The target was the ribosomal processing cysteine protease Prp.

Target sequence: MIKAIFQLNKSKQITGYRISGHALFLPKGMDIVCAGVSALTIAITNELRNDVSVDHDNGFISVSEVQPSLVNITLTHTLLSGLQSIAEQYPDNLTVEQLTSLEA

Starting nanobody sequence, numbered sequentially along the chain: EVQLLESGGGEVQPGGSLRLSCAASGFDISDYEVSWYRQAPGKQREWVSVIYPVGAGLYAESVKGRFTISRDNAKNTLYLQMSSLRAEDTAVYYCARGGSEDSDESQISWGQGTLVTVKP

Here is the predicted structure of the unmutated complex.
């Protein structure tokens, strides 16, 4: 099971995301879902602009402090949309959540 | 027994290039996240780049576009191609194998490091 969690601000701009799963980045048991999520996540993350904060460890990539430039908005929404399309076809393999930060 | 042996460090001029190598033994390099870190004198060790089993690399913002991580699975060797080098790239560079939540090894395995000096 791969979990993708996106953090959104009040304007629905993506400010961060975390992609995780036990076998997500391992070659053993690499299926079409793991390969697609891994490749898309890595490619998009590398293209983000403006000093984003990237954290990685075994089995996850976590990105925060994404600035809402036109390039970054396009890239992060492309990632969200791509992962949602995969999750629609493979709901037992991928979940995608969107969490909105609510401030009074 | 896991061993990581870095090489290829040396002195270069600003704007120059170096290629670092890390010969791995005791594990298959294609099965793990394998990374480059660096530590400048008086500073904390910082992550530089990682290559994933799928073969894609991820980079710290400070090195994007200048450094390229790669591996040769047949030689069980990790590489870091460095270009457009700057004085702030001066550091001891380490390769590291990540641990796994599902493996017997939970700790990061480190090499001894190779010194890169970019002259002012």
């Amino acid at each position: 099971m791969i979990k993708a969690i996106f953090q959104l601000n009040k304007s629905k701009q993506i400010t961060g995301y975390r992609i995780s799963g036990h076998a997500l980045f391992l070659p053993k048991g690499m299926d079409i879902v793991c390969a697609g999520v891994s490749a898309l996540t890595i490619a998009i993350t590398n293209e983000l602009r403006n000093d984003v904060s990237v954290d990685h460890d075994n089995g996850f990539i976590s990105v925060s402090e994404v600035q809402p430039s036109l390039v970054n908005i396009t890239l992060t929404h492309t990632l969200l949309s791509g992962l949602q399309s995969i999750a629609e076809q493979y709901p037992d393999n991928l979940t995608v959540e969107q969490l909105t930060s609510l401030e009074a | 027994e896991v061993q990581l042996l870095e090489s290829g460090g040396g002195e270069v001029q600003p704007g120059g290039s170096l290629r670092l190598s890390c010969a791995a033994s005791g594990f298959d390099i294609s099965d793990y996240e394998v990374s480059w870190y660096r530590q400048a004198p008086g500073k904390q060790r910082e992550w530089v780049s990682v290559i994933y089993p799928v073969g894609a690399g991820l980079y710290a913002e400070s090195v994007k576009g200048r450094f390229t991580i790669s591996r040769d699975n047949a030689k069980n060797t990790l590489y870091l191609q460095m270009s457009s080098l700057r004085a702030e790239d001066t550091a001891v560079y380490y390769c590291a194998r990540g641990g796994s939540e599902d493996s017997d090894e939970s700790q990061i395995s480190w090499g001894q490091g190779t010194l890169v000096t970019v002259k002012p």

None of these binders was made or assayed, so every structure and binding effect was computed rather than measured.

Under Asp31→Glu + Leu58→Gly, the binder's predicted affinity moved downward. In CDR2, Leu58 had rested against the target's Thr45, Val54 and Ile61, whereas Asp31 in CDR1 had only grazed target Pro27. The variant could not be placed reliably on Prp. Losing leucine's hydrophobic surface was the likelier cause, although the edits were not tried separately.

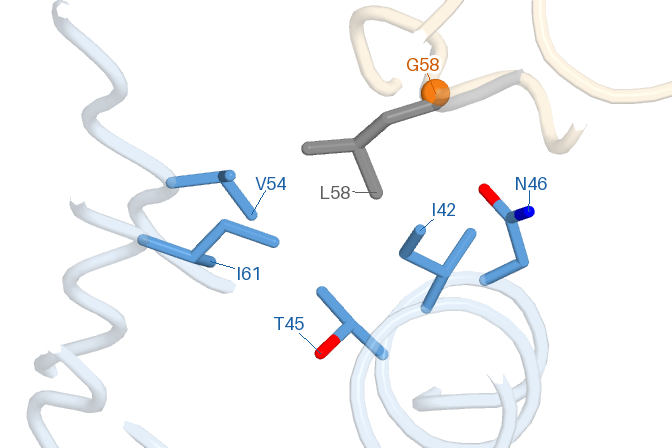
Leu58→Gly laid onto the earlier pose near target Thr45, Val54 and Ile61, with the old side chain gray, the new residue orange and the target's residues blue. These views use one predicted model apiece and draw its polar contacts as dashes; the text goes by what most predictions agree on, which may be fewer bonds.

With Pro53→Ile + Val54→Lys, again made on the starting design, modelled binding diminished. The binder's Pro53 had nestled against the target's Phe25, Leu26 and Pro27, while its CDR2 neighbour Val54 had brushed target Ser38 and Ile42. No dependable complex emerged. Removing proline's rigidity or bringing a charge toward this largely nonpolar patch could each have been costly.

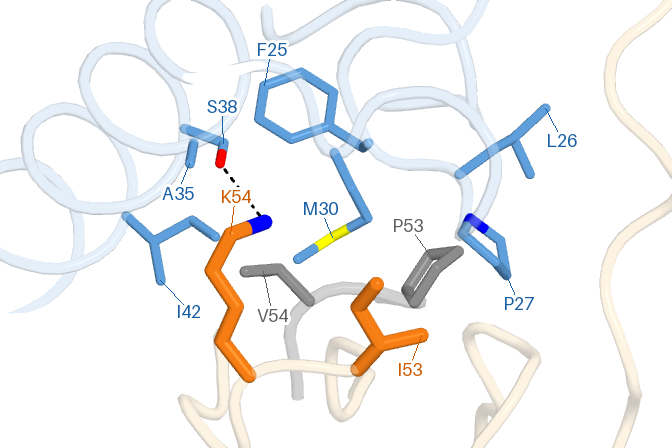
Pro53→Ile + Val54→Lys beside target Phe25, Leu26, Pro27, Ser38 and Ile42.

The prediction for Val50→Asn was impaired binding to the target. This CDR2 valine had lain against target His56, and without it the binding geometry became uncertain. Because the edit stood alone, it suggested that this side of the histidine preferred a compact hydrocarbon to a polar amide.

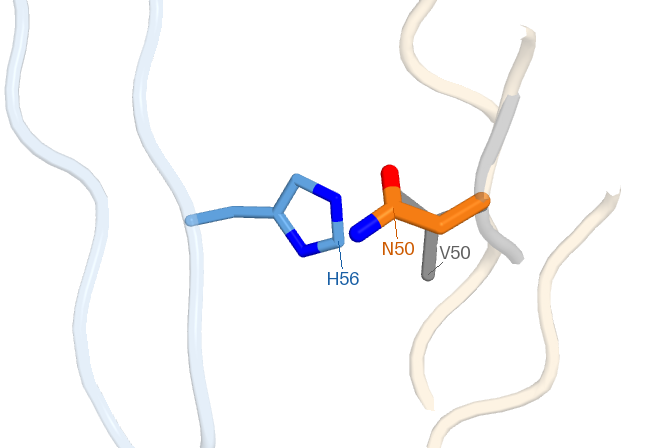
Val50→Asn overlaid on the earlier pose, next to target His56.

Ala56→Leu improved predicted binding. Alanine at this CDR2 position had contacted the target's Ile42, and leucine kept that contact while also reaching Ala39, about one turn away on the same target helix. The longer side chain probably shielded more nonpolar surface from water. This variant became the best design so far.

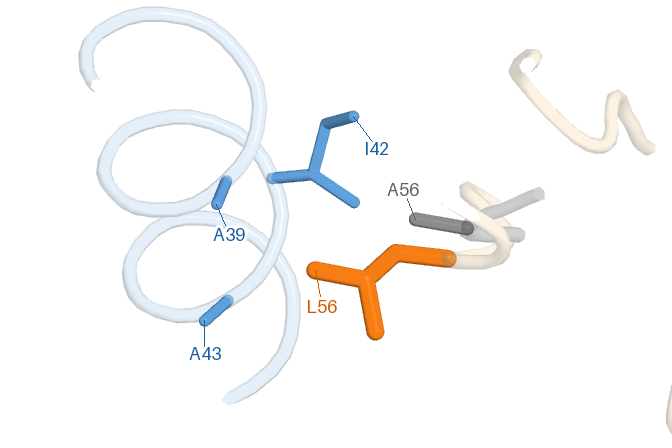
Ala56→Leu with target Ala39, Ile42 and Ala43.

Under Ser100→Gly, the computed affinity hardly moved. The CDR3 serine had made no lasting contact with Prp. Glycine formed a hydrogen bond from its backbone to target Asn58, and the binder's Glu101 came to rest against target Leu26 and Lys28. These added contacts brought no evident benefit, and the edit was not kept.

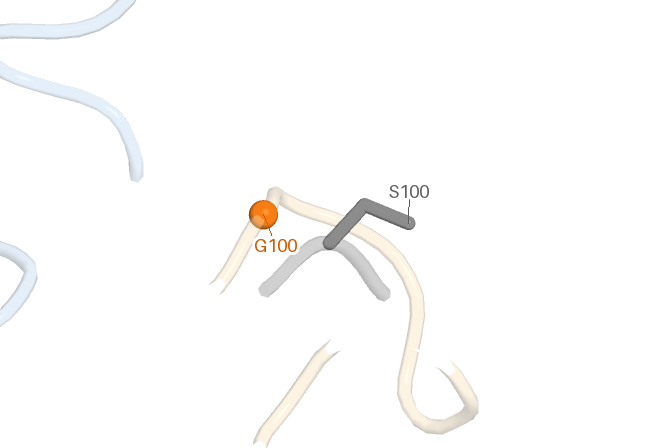
Ser100→Gly, with no target residue near enough to be drawn.

For Glu33→Leu + Asp102→Tyr, expected binding diminished sharply. Glu33 in CDR1 had leaned on the target's Phe25 and hydrogen-bonded to its His56, while Asp102 in CDR3 had no steady partner in the best design so far. The variant's placement was unresolved. Leucine's side chain could not have supplied that hydrogen bond, but the bulky tyrosine may also have contributed.

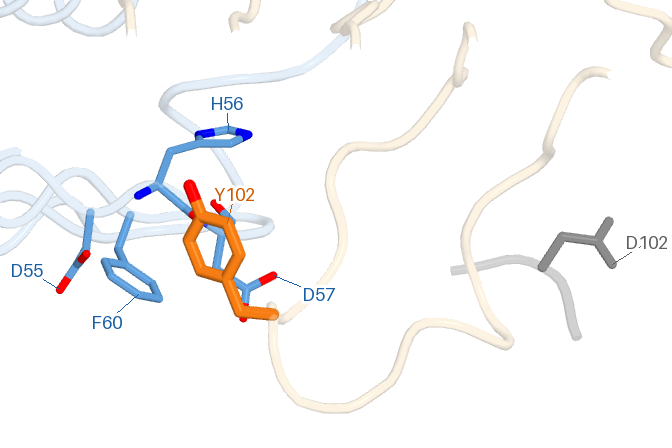
Asp102→Tyr superimposed on the earlier pose, near target Asp55, His56, Asp57 and Phe60.

The prediction for Gly57→Thr + Glu101→Gly + Asp102→Tyr was severely impaired binding. The backbone of Gly57 in CDR2 had hydrogen-bonded to target Asn46. In CDR3, Glu101 had only skimmed target His22, and Asp102 had been unengaged. With no trustworthy structure for the variant, the loss could not be assigned to any one edit.

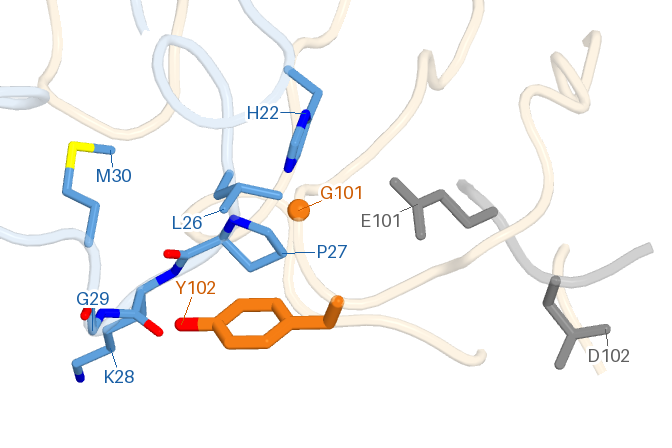
Glu101→Gly + Asp102→Tyr laid onto the earlier pose, near target His22, Leu26, Pro27 and Lys28.

Gly57→Thr + Gln107→Glu weakened modelled binding. The binder's Gly57 had offered its backbone to target Asn46, whereas Gln107 in CDR3 had no persistent contact. No clear binding mode was found. Threonine might have disturbed the loop in this background, or the added negative charge might have acted indirectly.

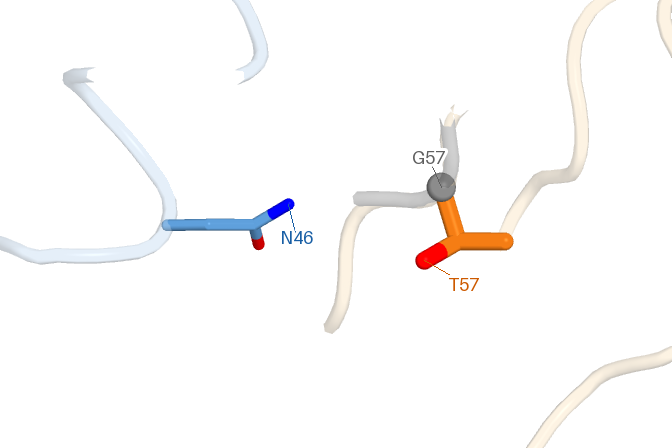
Gly57→Thr beside target Asn46.

Under Tyr52→Asn + Gly57→Arg, predicted affinity fell. Tyr52 in CDR2 had sat among the target's Phe25, Ile42, His56 and Ile61 and hydrogen-bonded to that histidine. The variant had no well-defined position on Prp. Asparagine was probably too small and polar to replace the ring, and arginine may have upset the binder's backbone bond from position 57 to target Asn46.

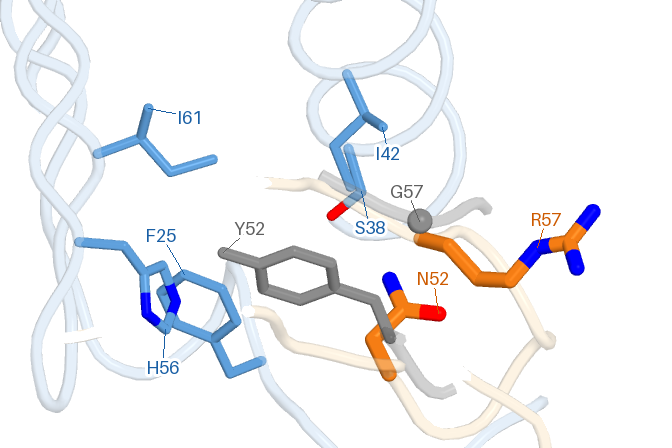
Tyr52→Asn + Gly57→Arg with target Phe25, Ile42, His56 and Ile61.

With Glu33→Ser + Glu101→Tyr, computed binding diminished. The binder's Glu33 had engaged target Phe25 and His56, and its Glu101 had lightly touched target His22. The new contacts could not be established. Serine may have been too small to fill the glutamate's place, though an effect of the tyrosine could not be excluded.

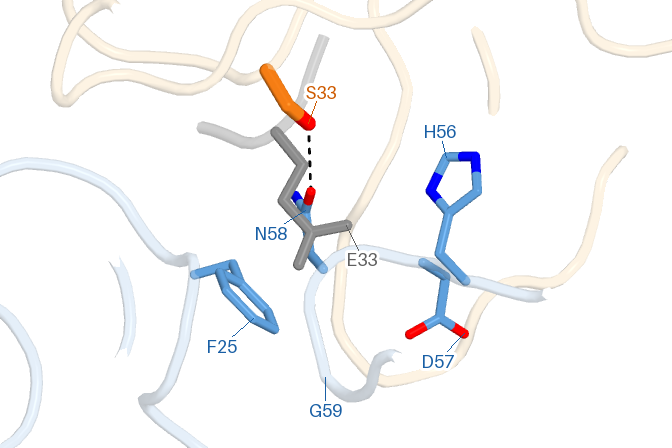
Glu33→Ser near target Phe25, His56 and Asn58.

The prediction for Glu101→Pro was essentially unaltered binding. This CDR3 position traded a faint contact with target His22 for one with target Asn58, and the binder's Tyr59 gained packing and a backbone hydrogen bond with target Asn46. The glutamate apparently contributed little at this stage, but proline offered no clear advantage and was dropped.

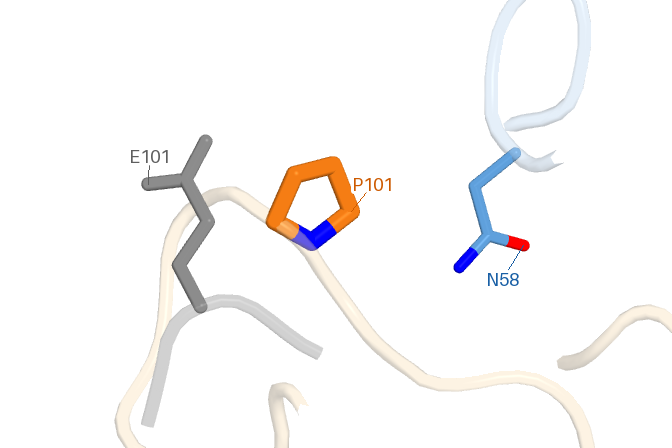
Glu101→Pro near target Asn58, with the old binder laid onto the new pose.

Glu33→Thr + Val54→Ile improved expected binding. In CDR1, threonine gave up glutamate's contacts with target Phe25 and His56 and hydrogen-bonded to target Asn58 instead. In CDR2, isoleucine settled against target Ala35, which valine had scarcely reached. Elsewhere, the binder's Leu58 exchanged target Val54 for Asn46, and its Gly57 lost the backbone bond to that asparagine. Either a better-placed polar group or a snugger hydrophobic fit could have explained the gain. Both edits joined Leu56 in the best design so far.

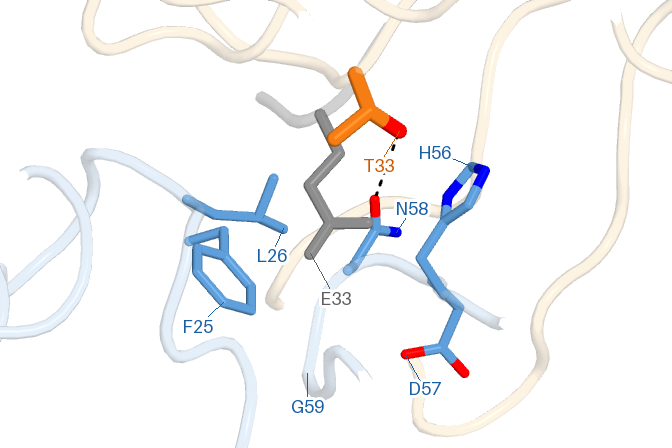
Glu33→Thr with target Phe25, His56 and Asn58.

Under Ser30→Asp + Ser35→Asp + Gly98→Glu, modelled affinity moved upward. In CDR1, position 30 still only grazed target Pro27, but the previously unengaged position 35 now hydrogen-bonded to target His56. In CDR3, Gly98 had just brushed target Asn58. Glu98 bonded to it through the backbone, lay against target His56 and Asp57, and hydrogen-bonded to the histidine. The binder's Asp102 also gained a hydrogen bond to target His22. Carboxylates, as good acceptors for histidine's ring hydrogens, plausibly suited this site, and all three edits were carried forward.

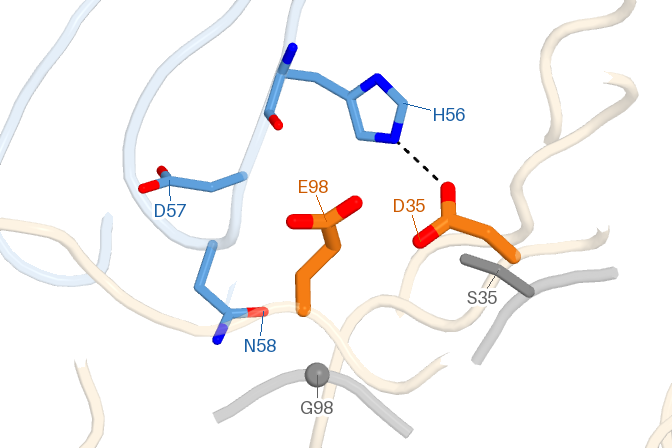
Ser35→Asp + Gly98→Glu around target His56, Asp57 and Asn58.

With Ile54→Met, predicted binding diminished greatly. In the best design so far, this CDR2 isoleucine made only light contact with the target's Ala35, Ala39 and Ile42. Methionine pressed against target Ser38, while the binder's Leu58 lost target Ile42 and its Glu101 lost both a salt bridge to target Arg18 and packing against target Phe60. Such distant losses suggested that the longer, unbranched side chain had shifted the binder's seating.

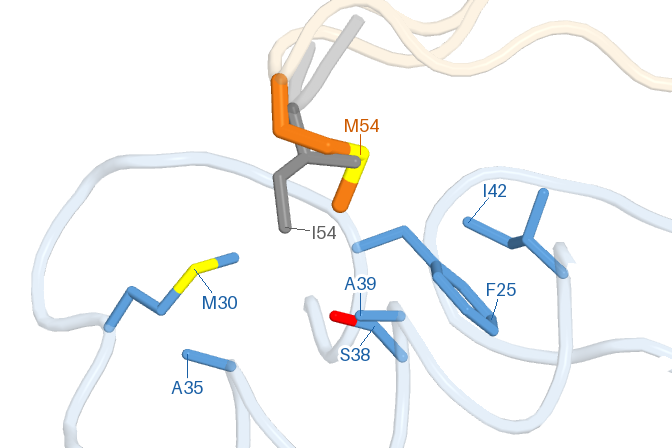
Ile54→Met beside target Ala35, Ser38, Ala39 and Ile42.

The prediction for Gly57→Thr + Glu98→Asp was improved binding. Threonine in CDR2, like glycine before it, only skimmed target Ile42 and Asn46. Aspartate in CDR3 kept the hydrogen bonds to target His56 and Asn58 and the packing against Asp57, but no longer lay against the histidine. The contacts did not explain the gain, though a shorter acid might have held the same bonds with less loss of freedom. Both edits were kept, so threonine's earlier appearances in losing combinations had not made it unusable.

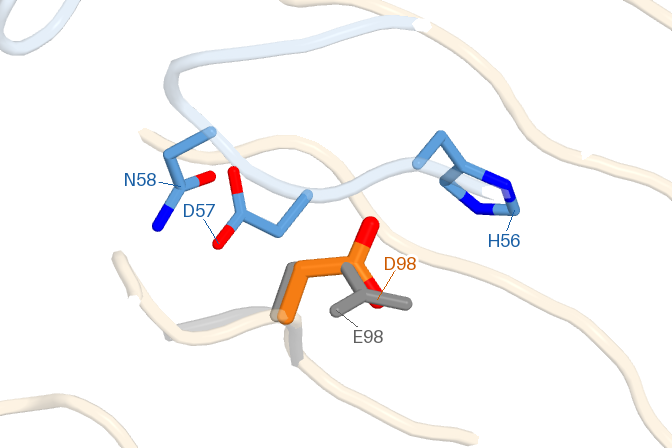
Glu98→Asp with target His56, Asp57 and Asn58.

Ile54→Pro greatly weakened computed binding. The binder's isoleucine had made only glancing contact with target Ala35 and Ile42, yet the variant found no convincing fit. Those contacts seemed too slight to account for the loss. Proline, with its restricted backbone and missing amide hydrogen, may have distorted CDR2 directly after the binder's Pro53.

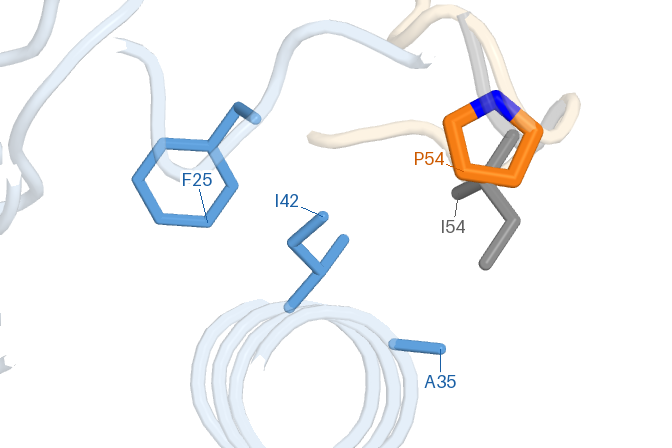
Ile54→Pro near target Phe25, Ala35 and Ile42.

Under Asp98→Glu + Glu101→Gly + Asp102→Tyr, expected affinity dropped steeply. All three CDR3 residues had been engaged: Asp98 with target His56, Asp57 and Asn58, and Asp102 with target His22. The binder's Glu101 had paired with target Arg18, rested on Phe60 and bonded through its backbone to Asp57, despite their like charges. The new arrangement was uncertain, but dismantling this polar network was a plausible cause.

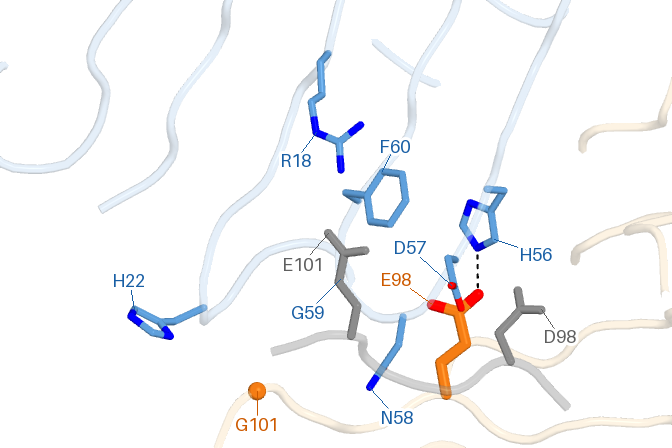
Asp98→Glu + Glu101→Gly among target Arg18, His22, His56, Asp57, Asn58 and Phe60.

For Ile54→Met + Asp98→Glu, modelled binding diminished markedly. Methionine lay against target Ala39, in place of isoleucine's light touches on Ala35 and Ile42. Glutamate merely rested on target Asn58, without aspartate's hydrogen bonds. The binder's Tyr52 also lost target Ile61, and its Ser100 lost a hydrogen bond to target Asn58. Relief of the like-charge contact between binder Glu101 and target Asp57 evidently did not compensate. Methionine, already damaging alone, was the stronger suspect.

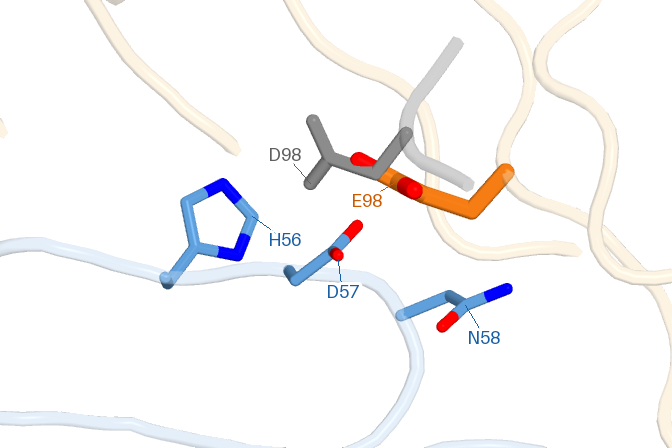
Asp98→Glu beside target His56, Asp57 and Asn58.

The prediction for Thr33→Leu + Asp102→Tyr was strongly impaired binding. Thr33 in CDR1 had hydrogen-bonded to target Asn58 through both backbone and side chain, and Asp102 in CDR3 had bonded to target His22. No reliable complex was obtained. Each edit replaced a small polar group with a bulkier, more hydrophobic one, so either could have been responsible, and neither was kept.

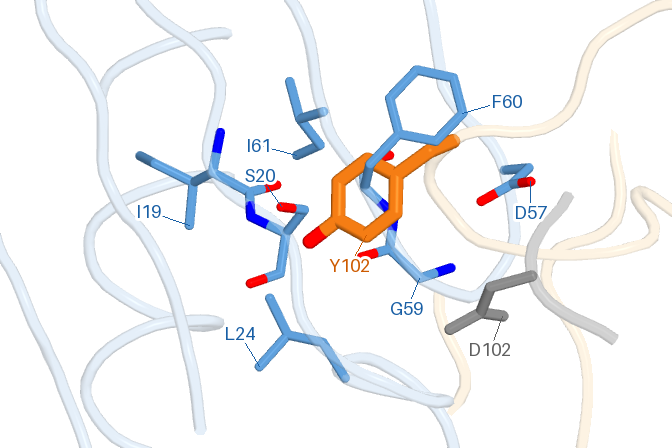
Asp102→Tyr overlaid on the earlier pose, near target Ile19, Ser20, Leu24, Asp57 and Phe60.

The best design overall carried Ser30→Asp + Glu33→Thr + Ser35→Asp + Val54→Ile + Ala56→Leu + Gly57→Thr + Gly98→Asp. It was predicted to bind far better than the starting nanobody, and its interface was modelled with confidence.

Final sequence: EVQLLESGGGEVQPGGSLRLSCAASGFDIDDYTVDWYRQAPGKQREWVSVIYPIGLTLYAESVKGRFTISRDNAKNTLYLQMSSLRAEDTAVYYCARDGSEDSDESQISWGQGTLVTVKP

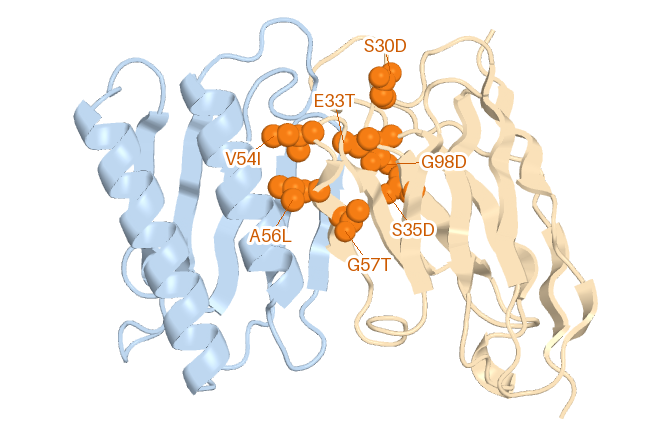
The whole final complex, with Prp pale blue, the binder pale orange and the side chains that differ from the start as orange spheres.

The predictions favored a binder that met Prp with a hydrophobic CDR2. Its aromatic Tyr52 covered the target's Phe25, Ile42 and Ile61, and its Pro53 fitted the target loop at Leu26 and Pro27. Leucines at binder positions 56 and 58 lay along the target helix from Ala39 to Asn46. At binder position 54, the preferred design carried a branched isoleucine.

They also favored small polar and acidic side chains around the target's His56 and Asn58. The binder's Asp35 and Asp98 hydrogen-bonded to that histidine while its Trp47 and Val50 supplied nonpolar contact, and its Thr33 and residues 98 to 100 held the asparagine. Acids at binder positions 101 and 102 met target Arg18 and His22, and framework Lys64 bonded to the target backbone at Asn46 and Leu48.

The clearest things to avoid in the binder, each predicted to be harmful alone, were methionine or proline at position 54 and asparagine at position 50. Removing Tyr52, Pro53 or Leu58, or introducing leucine at 33 or tyrosine at 102, was also disfavored, although that evidence came only from combined edits.